Target, a DUF3558 domain-containing protein from Propionibacteriales: MPRRFTPAQRCVLTVAALLALTGCSADQPEPAPSTIGTQAEVCAARVDTVKADAVIDQPVADLHQLNTFTADSRAGECALVAADGGALLSVAVVHDAKGTKLSAELELLSTQENYSGTDTSGVTGEGITTTALVAIDAAYYVRVMGLGGTSDEQRSSALALAEDVAARTKPIK

Starting design, a 67-residue minibinder: SEERSRIHDNVVKSLEPLMRAMVKNAPKTLLNFLKRSMKDPENKALARKMYDRAKELAAEEAEAQAQ

The site spans several target strands, where nonpolar Leu88, Met145 and Leu147 lie exposed, along with neighbouring loops and a helix carrying Leu108. The target's Glu113, Glu126 and Arg143 add charge. The binder lays its first helix across this surface, with further contacts from its second and third. Every mutation below is in the binder. All structures and outcomes are computed rather than measured, reflecting a model's assessment of each interface.

## Mutant 1

Q: Leu18, in the first helix, rests against target Leu88, Ser90 and Met145. What does Leu18 to Tyr do?

A: The mutant is less likely to bind, by the model. Tyr18 trades target Leu88 for Ala87 and Leu147, while binder Met22 loses Leu88 and binder Met50 loses Leu147. The larger ring may crowd its neighbours. The starting design remains the best so far.

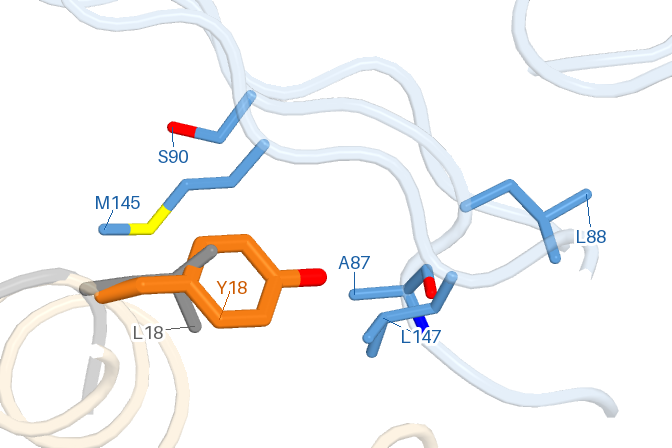
Leu18 to Tyr, with the old side chain gray, the new one orange, and target residues including Leu88, Met145 and Leu147 blue. Throughout, dashed lines are the polar contacts of just the one model drawn; the text counts only contacts that most of the models share.

## Mutant 2

Q: Ser14 touches target Leu108, Met22 touches target Leu88, and Phe33 lies against target Gly86, Ala87, Ile128 and Leu147. What follows from Ser14 to Tyr, Met22 to Thr and Phe33 to Thr?

A: Predicted binding becomes far less likely, and the binder cannot be placed reliably. Lost nonpolar surface or added bulk at position 14 could be responsible.

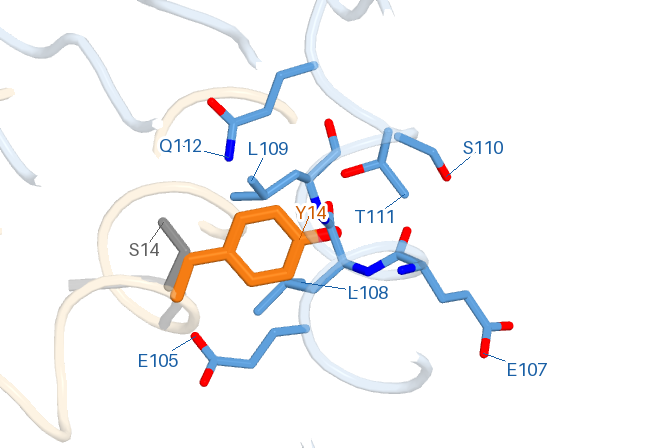
Ser14 to Tyr, overlaid on the earlier pose, near target Leu108, Thr111 and Gln112.

## Mutant 3

Q: His8 and Val11 meet target Glu126, Val11 also meets target Gln112, and Arg36 hydrogen-bonds to the backbone of target Asp84. How do His8 to Arg, Val11 to Phe and Arg36 to Asn fare?

A: The model finds this mutant much less likely to bind. Arg8 and Asn36 have no lasting partners, Phe11 touches target Glu126 and Thr129, and binder Arg4 loses its salt bridges. The ring may lift this end of the helix, though its effect is not isolated.

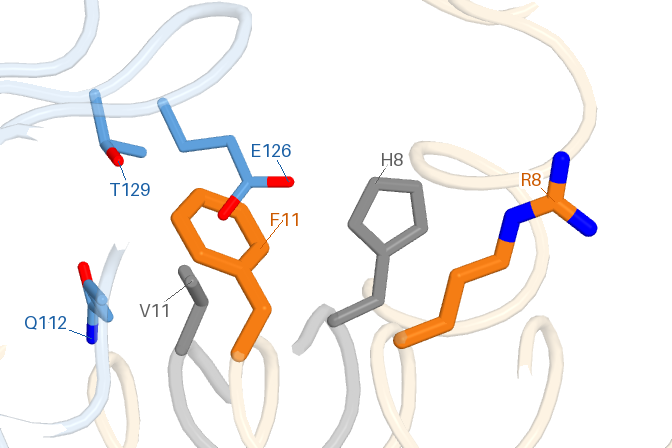
Val11 to Phe and His8 to Arg, with target Gln112, Glu126 and Thr129.

## Mutant 4

Q: Pro17, in the first helix, sits against target Arg143. What happens with Pro17 to Glu?

A: Binding is far less likely in the model. Despite their opposite charges, Glu17 only grazes Arg143, and the binder shifts. Proline's compact ring, or the bend it tends to give a helix, probably suits this spot.

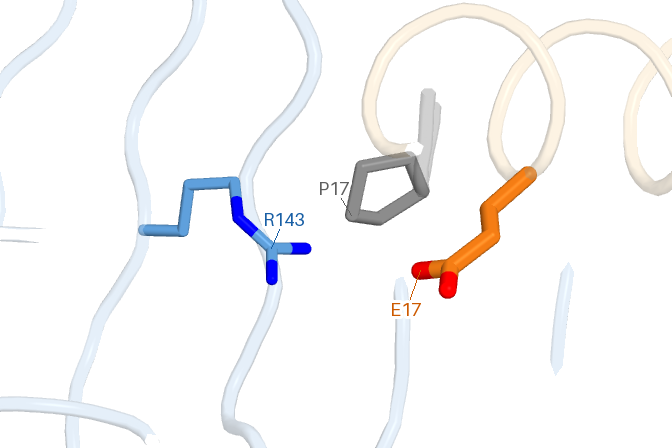
Pro17 to Glu beside target Arg143.

## Mutant 5

Q: Ser14 contacts target Leu108, Thr29 brushes target Val81, and Phe33 covers the patch around target Ala87 and Leu147. What about Ser14 to Gln, Thr29 to Ala and Phe33 to Lys?

A: Together they make binding much less likely, by the model. No dependable arrangement emerges, so contacts cannot show which mutation matters.

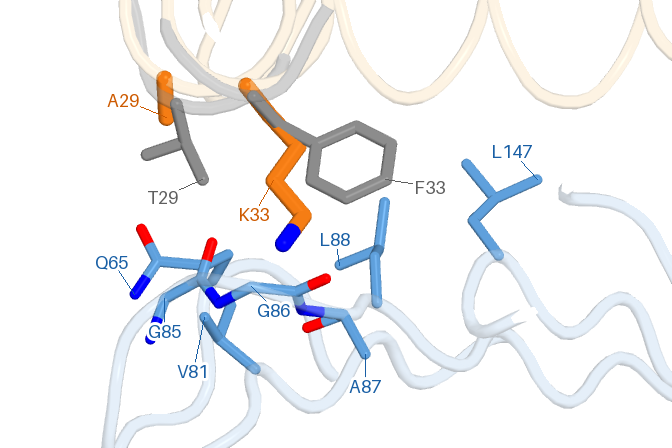
Phe33 to Lys and Thr29 to Ala, overlaid on the earlier pose, near target Val81, Ala87 and Leu147.

## Mutant 6

Q: Arg4 forms salt bridges with target Glu113 and Glu126, while Phe33 and Met50 both reach target Ile128 and Leu147. What comes of Arg4 to Asn, Phe33 to Asn and Met50 to Asn?

A: The mutant is predicted to be far less likely to bind, and its placement is uncertain. Short polar amides are plausibly poor cover for Ile128 and Leu147.

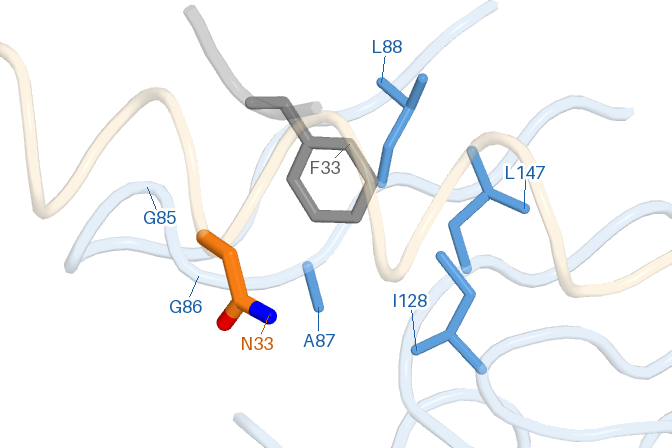
Phe33 to Asn, overlaid on the earlier pose, near target Ala87, Ile128 and Leu147.

## Mutant 7

Q: Val11, in the first helix, nestles against target Gln112 and Glu126. How does Val11 to Glu fare?

A: The modelled chance of binding drops sharply. Glu11 still touches Gln112 but brings a negative charge close to Glu126, which loses contact with binder Ile7 and Leu46. Repulsion is a likely cause, perhaps with excess length, since Phe also appeared here in a poor mutant.

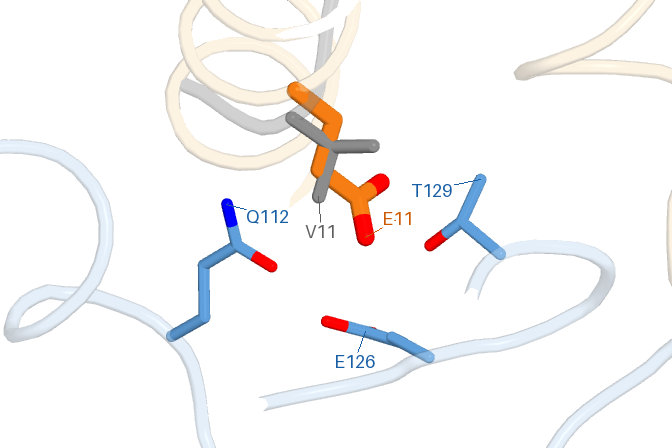
Val11 to Glu among target Gln112, Glu126 and Thr129.

## Mutant 8

Q: Lys13 and Ser14 lean on target Leu108, and Asn43 on target Ile128. What do Lys13 to Ala, Ser14 to Ala and Asn43 to Phe do?

A: They leave the design far less likely to bind, by the model. The binder moves: Ala13 disengages, Ala14 meets target Arg143, and Phe43 touches target Ile128 and Leu147. Binder Asn10 loses its hydrogen bond to target Thr111. A loosened hold on the target's helix may contribute.

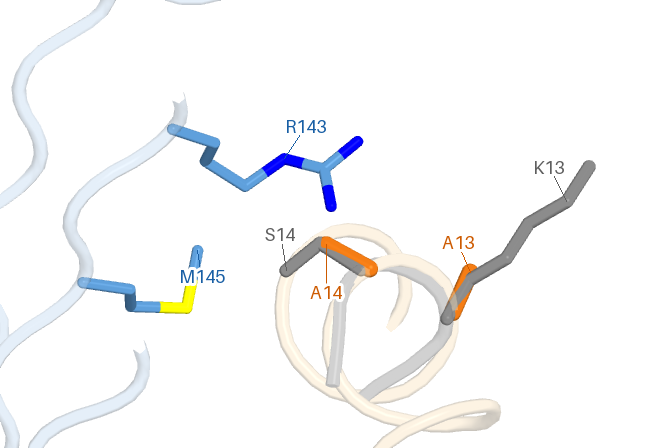
Ser14 to Ala and Lys13 to Ala, with the old binder overlaid on the new pose, near target Arg143 and Met145.

## Mutant 9

Q: Arg4, early in the first helix, pairs with target Glu113 and Glu126. What is the effect of Arg4 to Glu?

A: By the model, the mutant is about as likely to bind as the starting design, which is kept. Glu4 makes no stable contact, while binder Pro17 gains target Met145 and binder Phe33 gains target Leu88. The salt bridges may be worth little, as is common near solvent, or the new contacts may compensate.

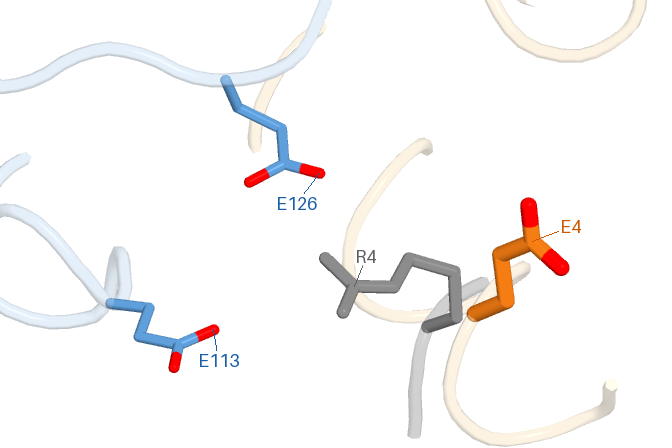
Arg4 to Glu with target Glu113 and Glu126.

## Mutant 10

Q: Lys13, in the first helix, lies along target Leu108. What does Lys13 to Asn do?

A: The model makes binding less likely. Asn13 still touches Leu108, so the contacts offer no clear explanation. Lysine's longer carbon chain may cover the leucine better.

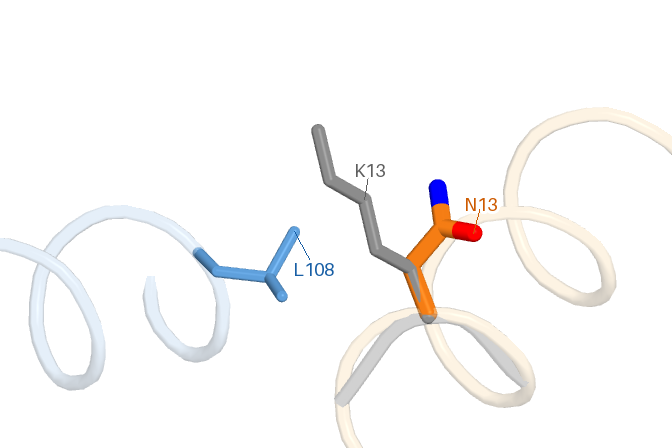
Lys13 to Asn beside target Leu108, with the old binder overlaid on the new pose.

## Mutant 11

Q: Arg4 pairs with target Glu113 and Glu126, Ile7 touches the latter, and Leu18 meets target Leu88, Ser90 and Met145. What follows from Arg4 to Tyr, Ile7 to Tyr and Leu18 to Asp?

A: Binding is predicted to be much less likely, with no trustworthy pose. Burying aspartate against nonpolar side chains is a plausible cost, though the tyrosines may share the blame.

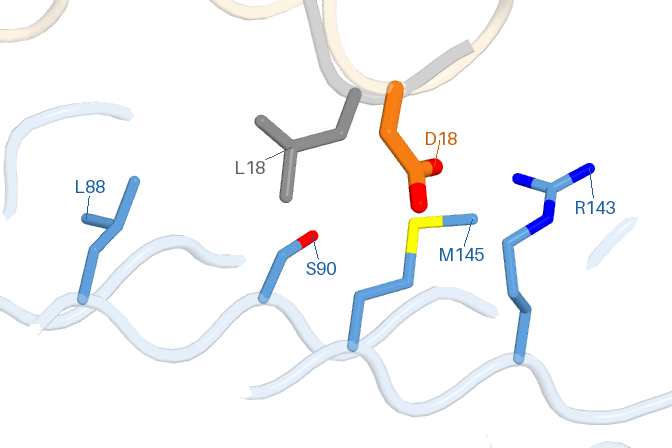
Leu18 to Asp, overlaid on the earlier pose, near target Leu88, Ser90 and Met145.

## Mutant 12

Q: His8 contacts target Glu126, Phe33 covers the patch around target Ala87 and Leu147, and Ser37 skims target Ile128. How do His8 to Ala, Phe33 to Gln and Ser37 to Val fare?

A: This mutant is far less likely to bind, according to the model, which cannot settle on a placement. Losing the aromatic ring without enough nonpolar contact elsewhere may be the reason.

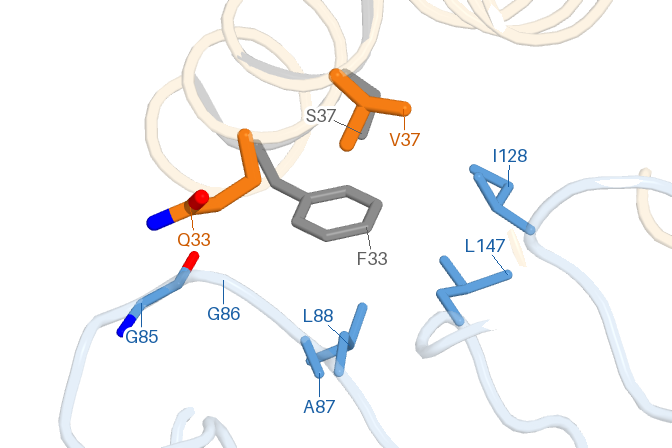
Phe33 to Gln and Ser37 to Val, overlaid on the earlier pose, near target Ala87, Ile128 and Leu147.

## Mutant 13

Q: Arg4 bridges target Glu113 and Glu126. What happens with Arg4 to Lys?

A: The predicted likelihood of binding falls steeply. Lys4 keeps both salt bridges, binder Phe33 moves from target Ala87 to Leu88, and binder Met50 loses target Leu147. These modest changes do not explain so large a drop, especially as Glu was tolerated here.

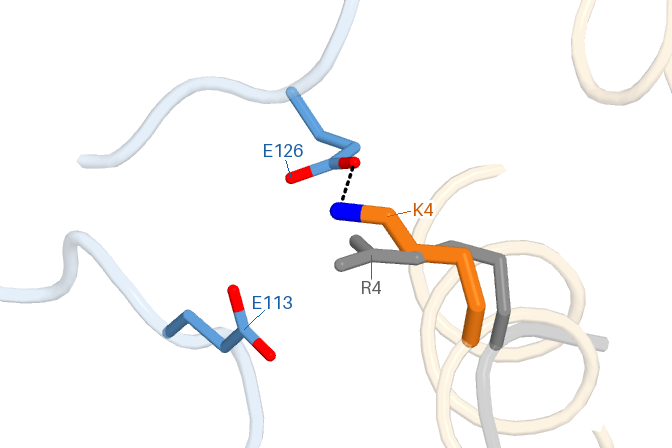
Arg4 to Lys with target Glu113 and Glu126.

## Mutant 14

Q: Lys13 rests on target Leu108. What comes of Lys13 to Ile?

A: The mutant is less likely to bind, by the model. Ile13 keeps that contact, and binder His8 gains a hydrogen bond to target Glu126, so the cause is unclear. Since polar Asn and nonpolar Ile both fall short, lysine's reach, charge or helical preference may matter.

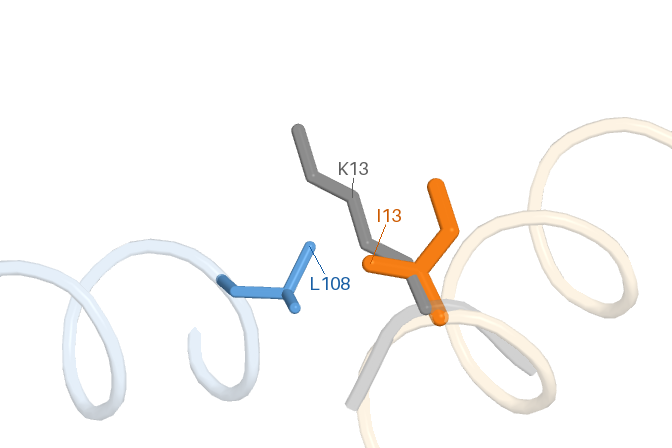
Lys13 to Ile beside target Leu108.

## Mutant 15

Q: Leu15, in the first helix, faces target Thr129 and Met145. What does Leu15 to Met do?

A: The model finds the mutant far more likely to bind. Met15 keeps both partners and reaches target Leu147. Binder Pro17, Leu18 and Ala26 gain target Met145, Leu147 and His64 respectively, although binder Arg36 loses its bond to target Asp84. The flexible, unbranched chain probably lets the helix settle onto the strands. This becomes the best design so far, and Met15 is carried forward.

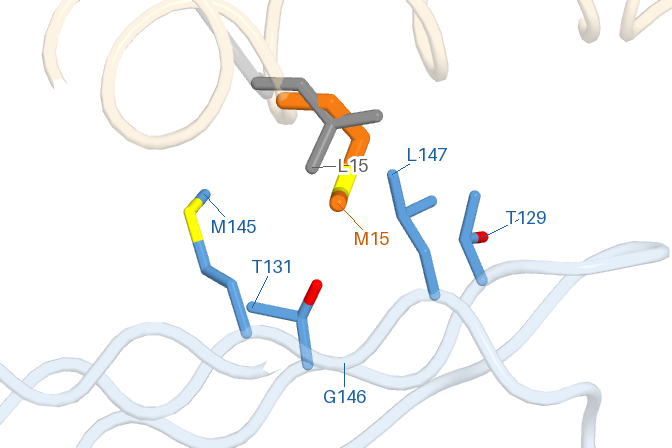
Leu15 to Met among target Thr129, Met145 and Leu147.

## Mutant 16

Q: In the Met15 design, Met22 touches target Leu88, Asn25 touches target Leu66, and Ala45, in the third helix, has no regular target partner. What about Met22 to Leu, Asn25 to Val and Ala45 to Pro?

A: Binding becomes more likely, by the model, and all three join the best design so far. Leu22 keeps Leu88, Val25 spans target His64 and Leu66, and Pro45 stays off the interface. Binder Leu18 gains target Leu89 and Gly146, while binder Phe33 loses target Ile128. A better nonpolar fit late in the first helix is plausible, but no single mutation can be credited.

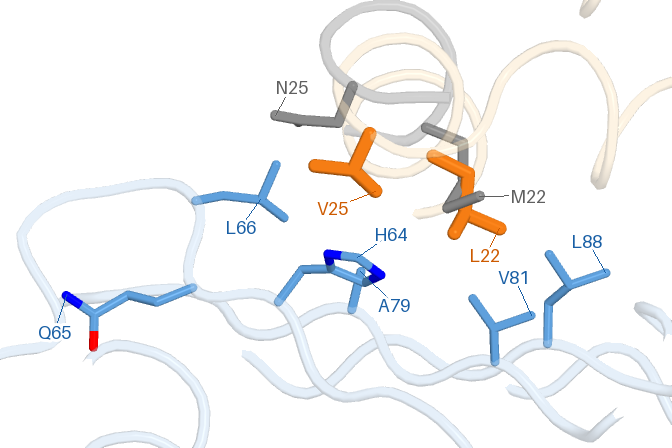
Met22 to Leu and Asn25 to Val, with target His64, Leu66 and Leu88.

## Mutant 17

Q: Lys13 meets target Leu108, Leu30 grazes target Leu88 and Leu147, and Asn43 meets target Ile128. How do Lys13 to Phe, Leu30 to Trp and Asn43 to Met fare?

A: Compared with the best design so far, predicted binding is much less likely, so none is kept. The binder shifts, with Phe13 off the target, Trp30 on Leu88 and Met43 on Ile128. Replacing Lys13 may hurt again, and tryptophan's bulk could displace the binder.

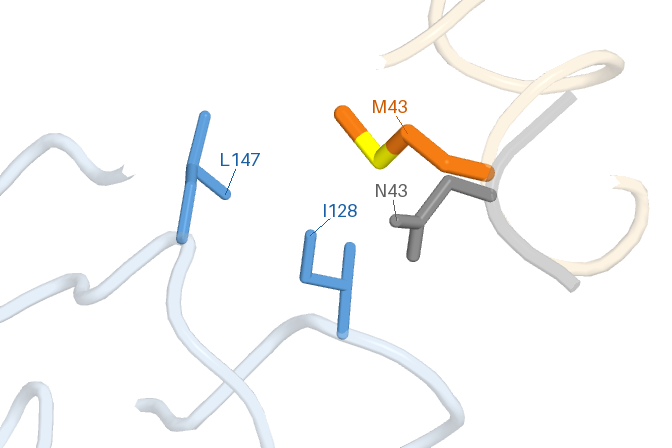
Asn43 to Met near target Ile128 and Leu147, with the old binder overlaid on the new pose.

## Mutant 18

Q: Leu22 touches target Leu88, Phe33 covers target Gly86, Ala87, Leu88 and Leu147, and Arg36 hydrogen-bonds to the backbone of target Gly85. What follows from Leu22 to Phe, Phe33 to Lys and Arg36 to Glu?

A: The modelled likelihood of binding is essentially unchanged, and the best design so far stands. Phe22 spreads over target Ala79, Leu80, Val81, Leu88 and Leu89. Lys33 hydrogen-bonds to the Gly86 backbone and still touches Leu147, while Glu36 disengages. The broader contact at position 22 may offset the lost ring, which could explain the contrast with Lys33 in mutant 5, although the backgrounds also differ.

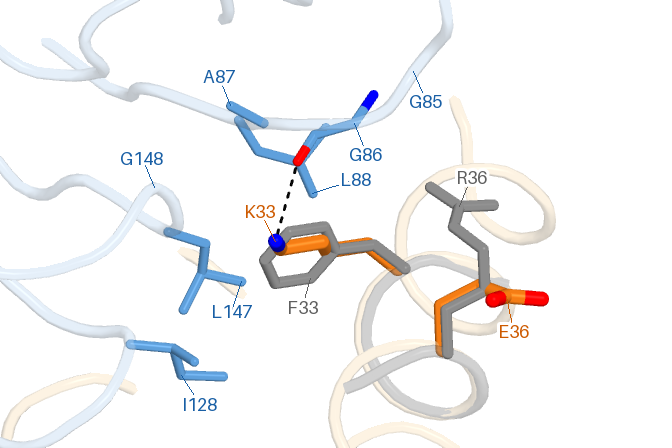
Phe33 to Lys and Arg36 to Glu, with target Gly85, Gly86 and Leu147.

## What the target favors

The best design overall is mutant 16, carrying Leu15 to Met, Met22 to Leu, Asn25 to Val and Ala45 to Pro. By the model, it is far more likely to bind than the start, and its interface is confidently predicted.

Final sequence: SEERSRIHDNVVKSMEPLMRALVKVAPKTLLNFLKRSMKDPENKPLARKMYDRAKELAAEEAEAQAQ

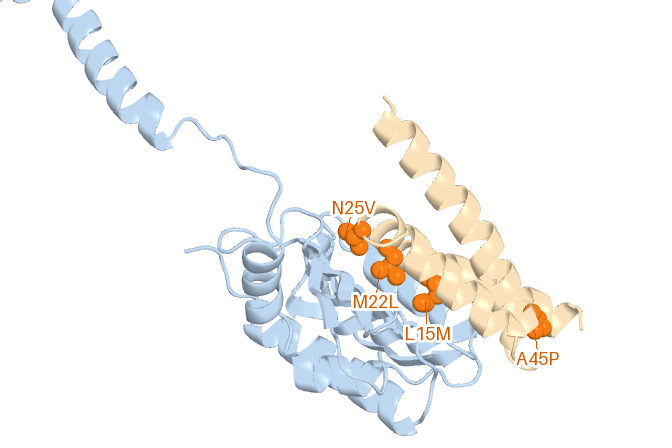
The whole final complex, with the target pale blue, the binder pale orange, and side chains that differ from the start as orange spheres.

The predictions favor a first helix that fits nonpolar side chains closely onto the target's strands. Met15, reaching target Thr129, Met145 and Leu147, has the clearest support, with Leu18 beside it and Pro17 against target Arg143. Leu22 on target Leu88 and Val25 on target His64 and Leu66 extend this surface, though they are supported only as part of a group. Toward the other end, the model prefers compact, uncharged Val11 near target Glu126 and long Lys13 over target Leu108.

From the other helices, Phe33 and Met50 help cover target Leu147. Phe33 is replaced only alongside other mutations, and predicted binding holds up only in the mutant that also has Phe22. Arg4 is a reasonable choice, but its salt bridges are a poor guide, since Glu does about as well and Lys far worse.

The predictions argue against acidic residues at binder positions 11 and 17, and probably 18, against Tyr at 18, and against Asn or Ile at 13. They also disfavor exchanging several large nonpolar interface residues for small polar ones at once.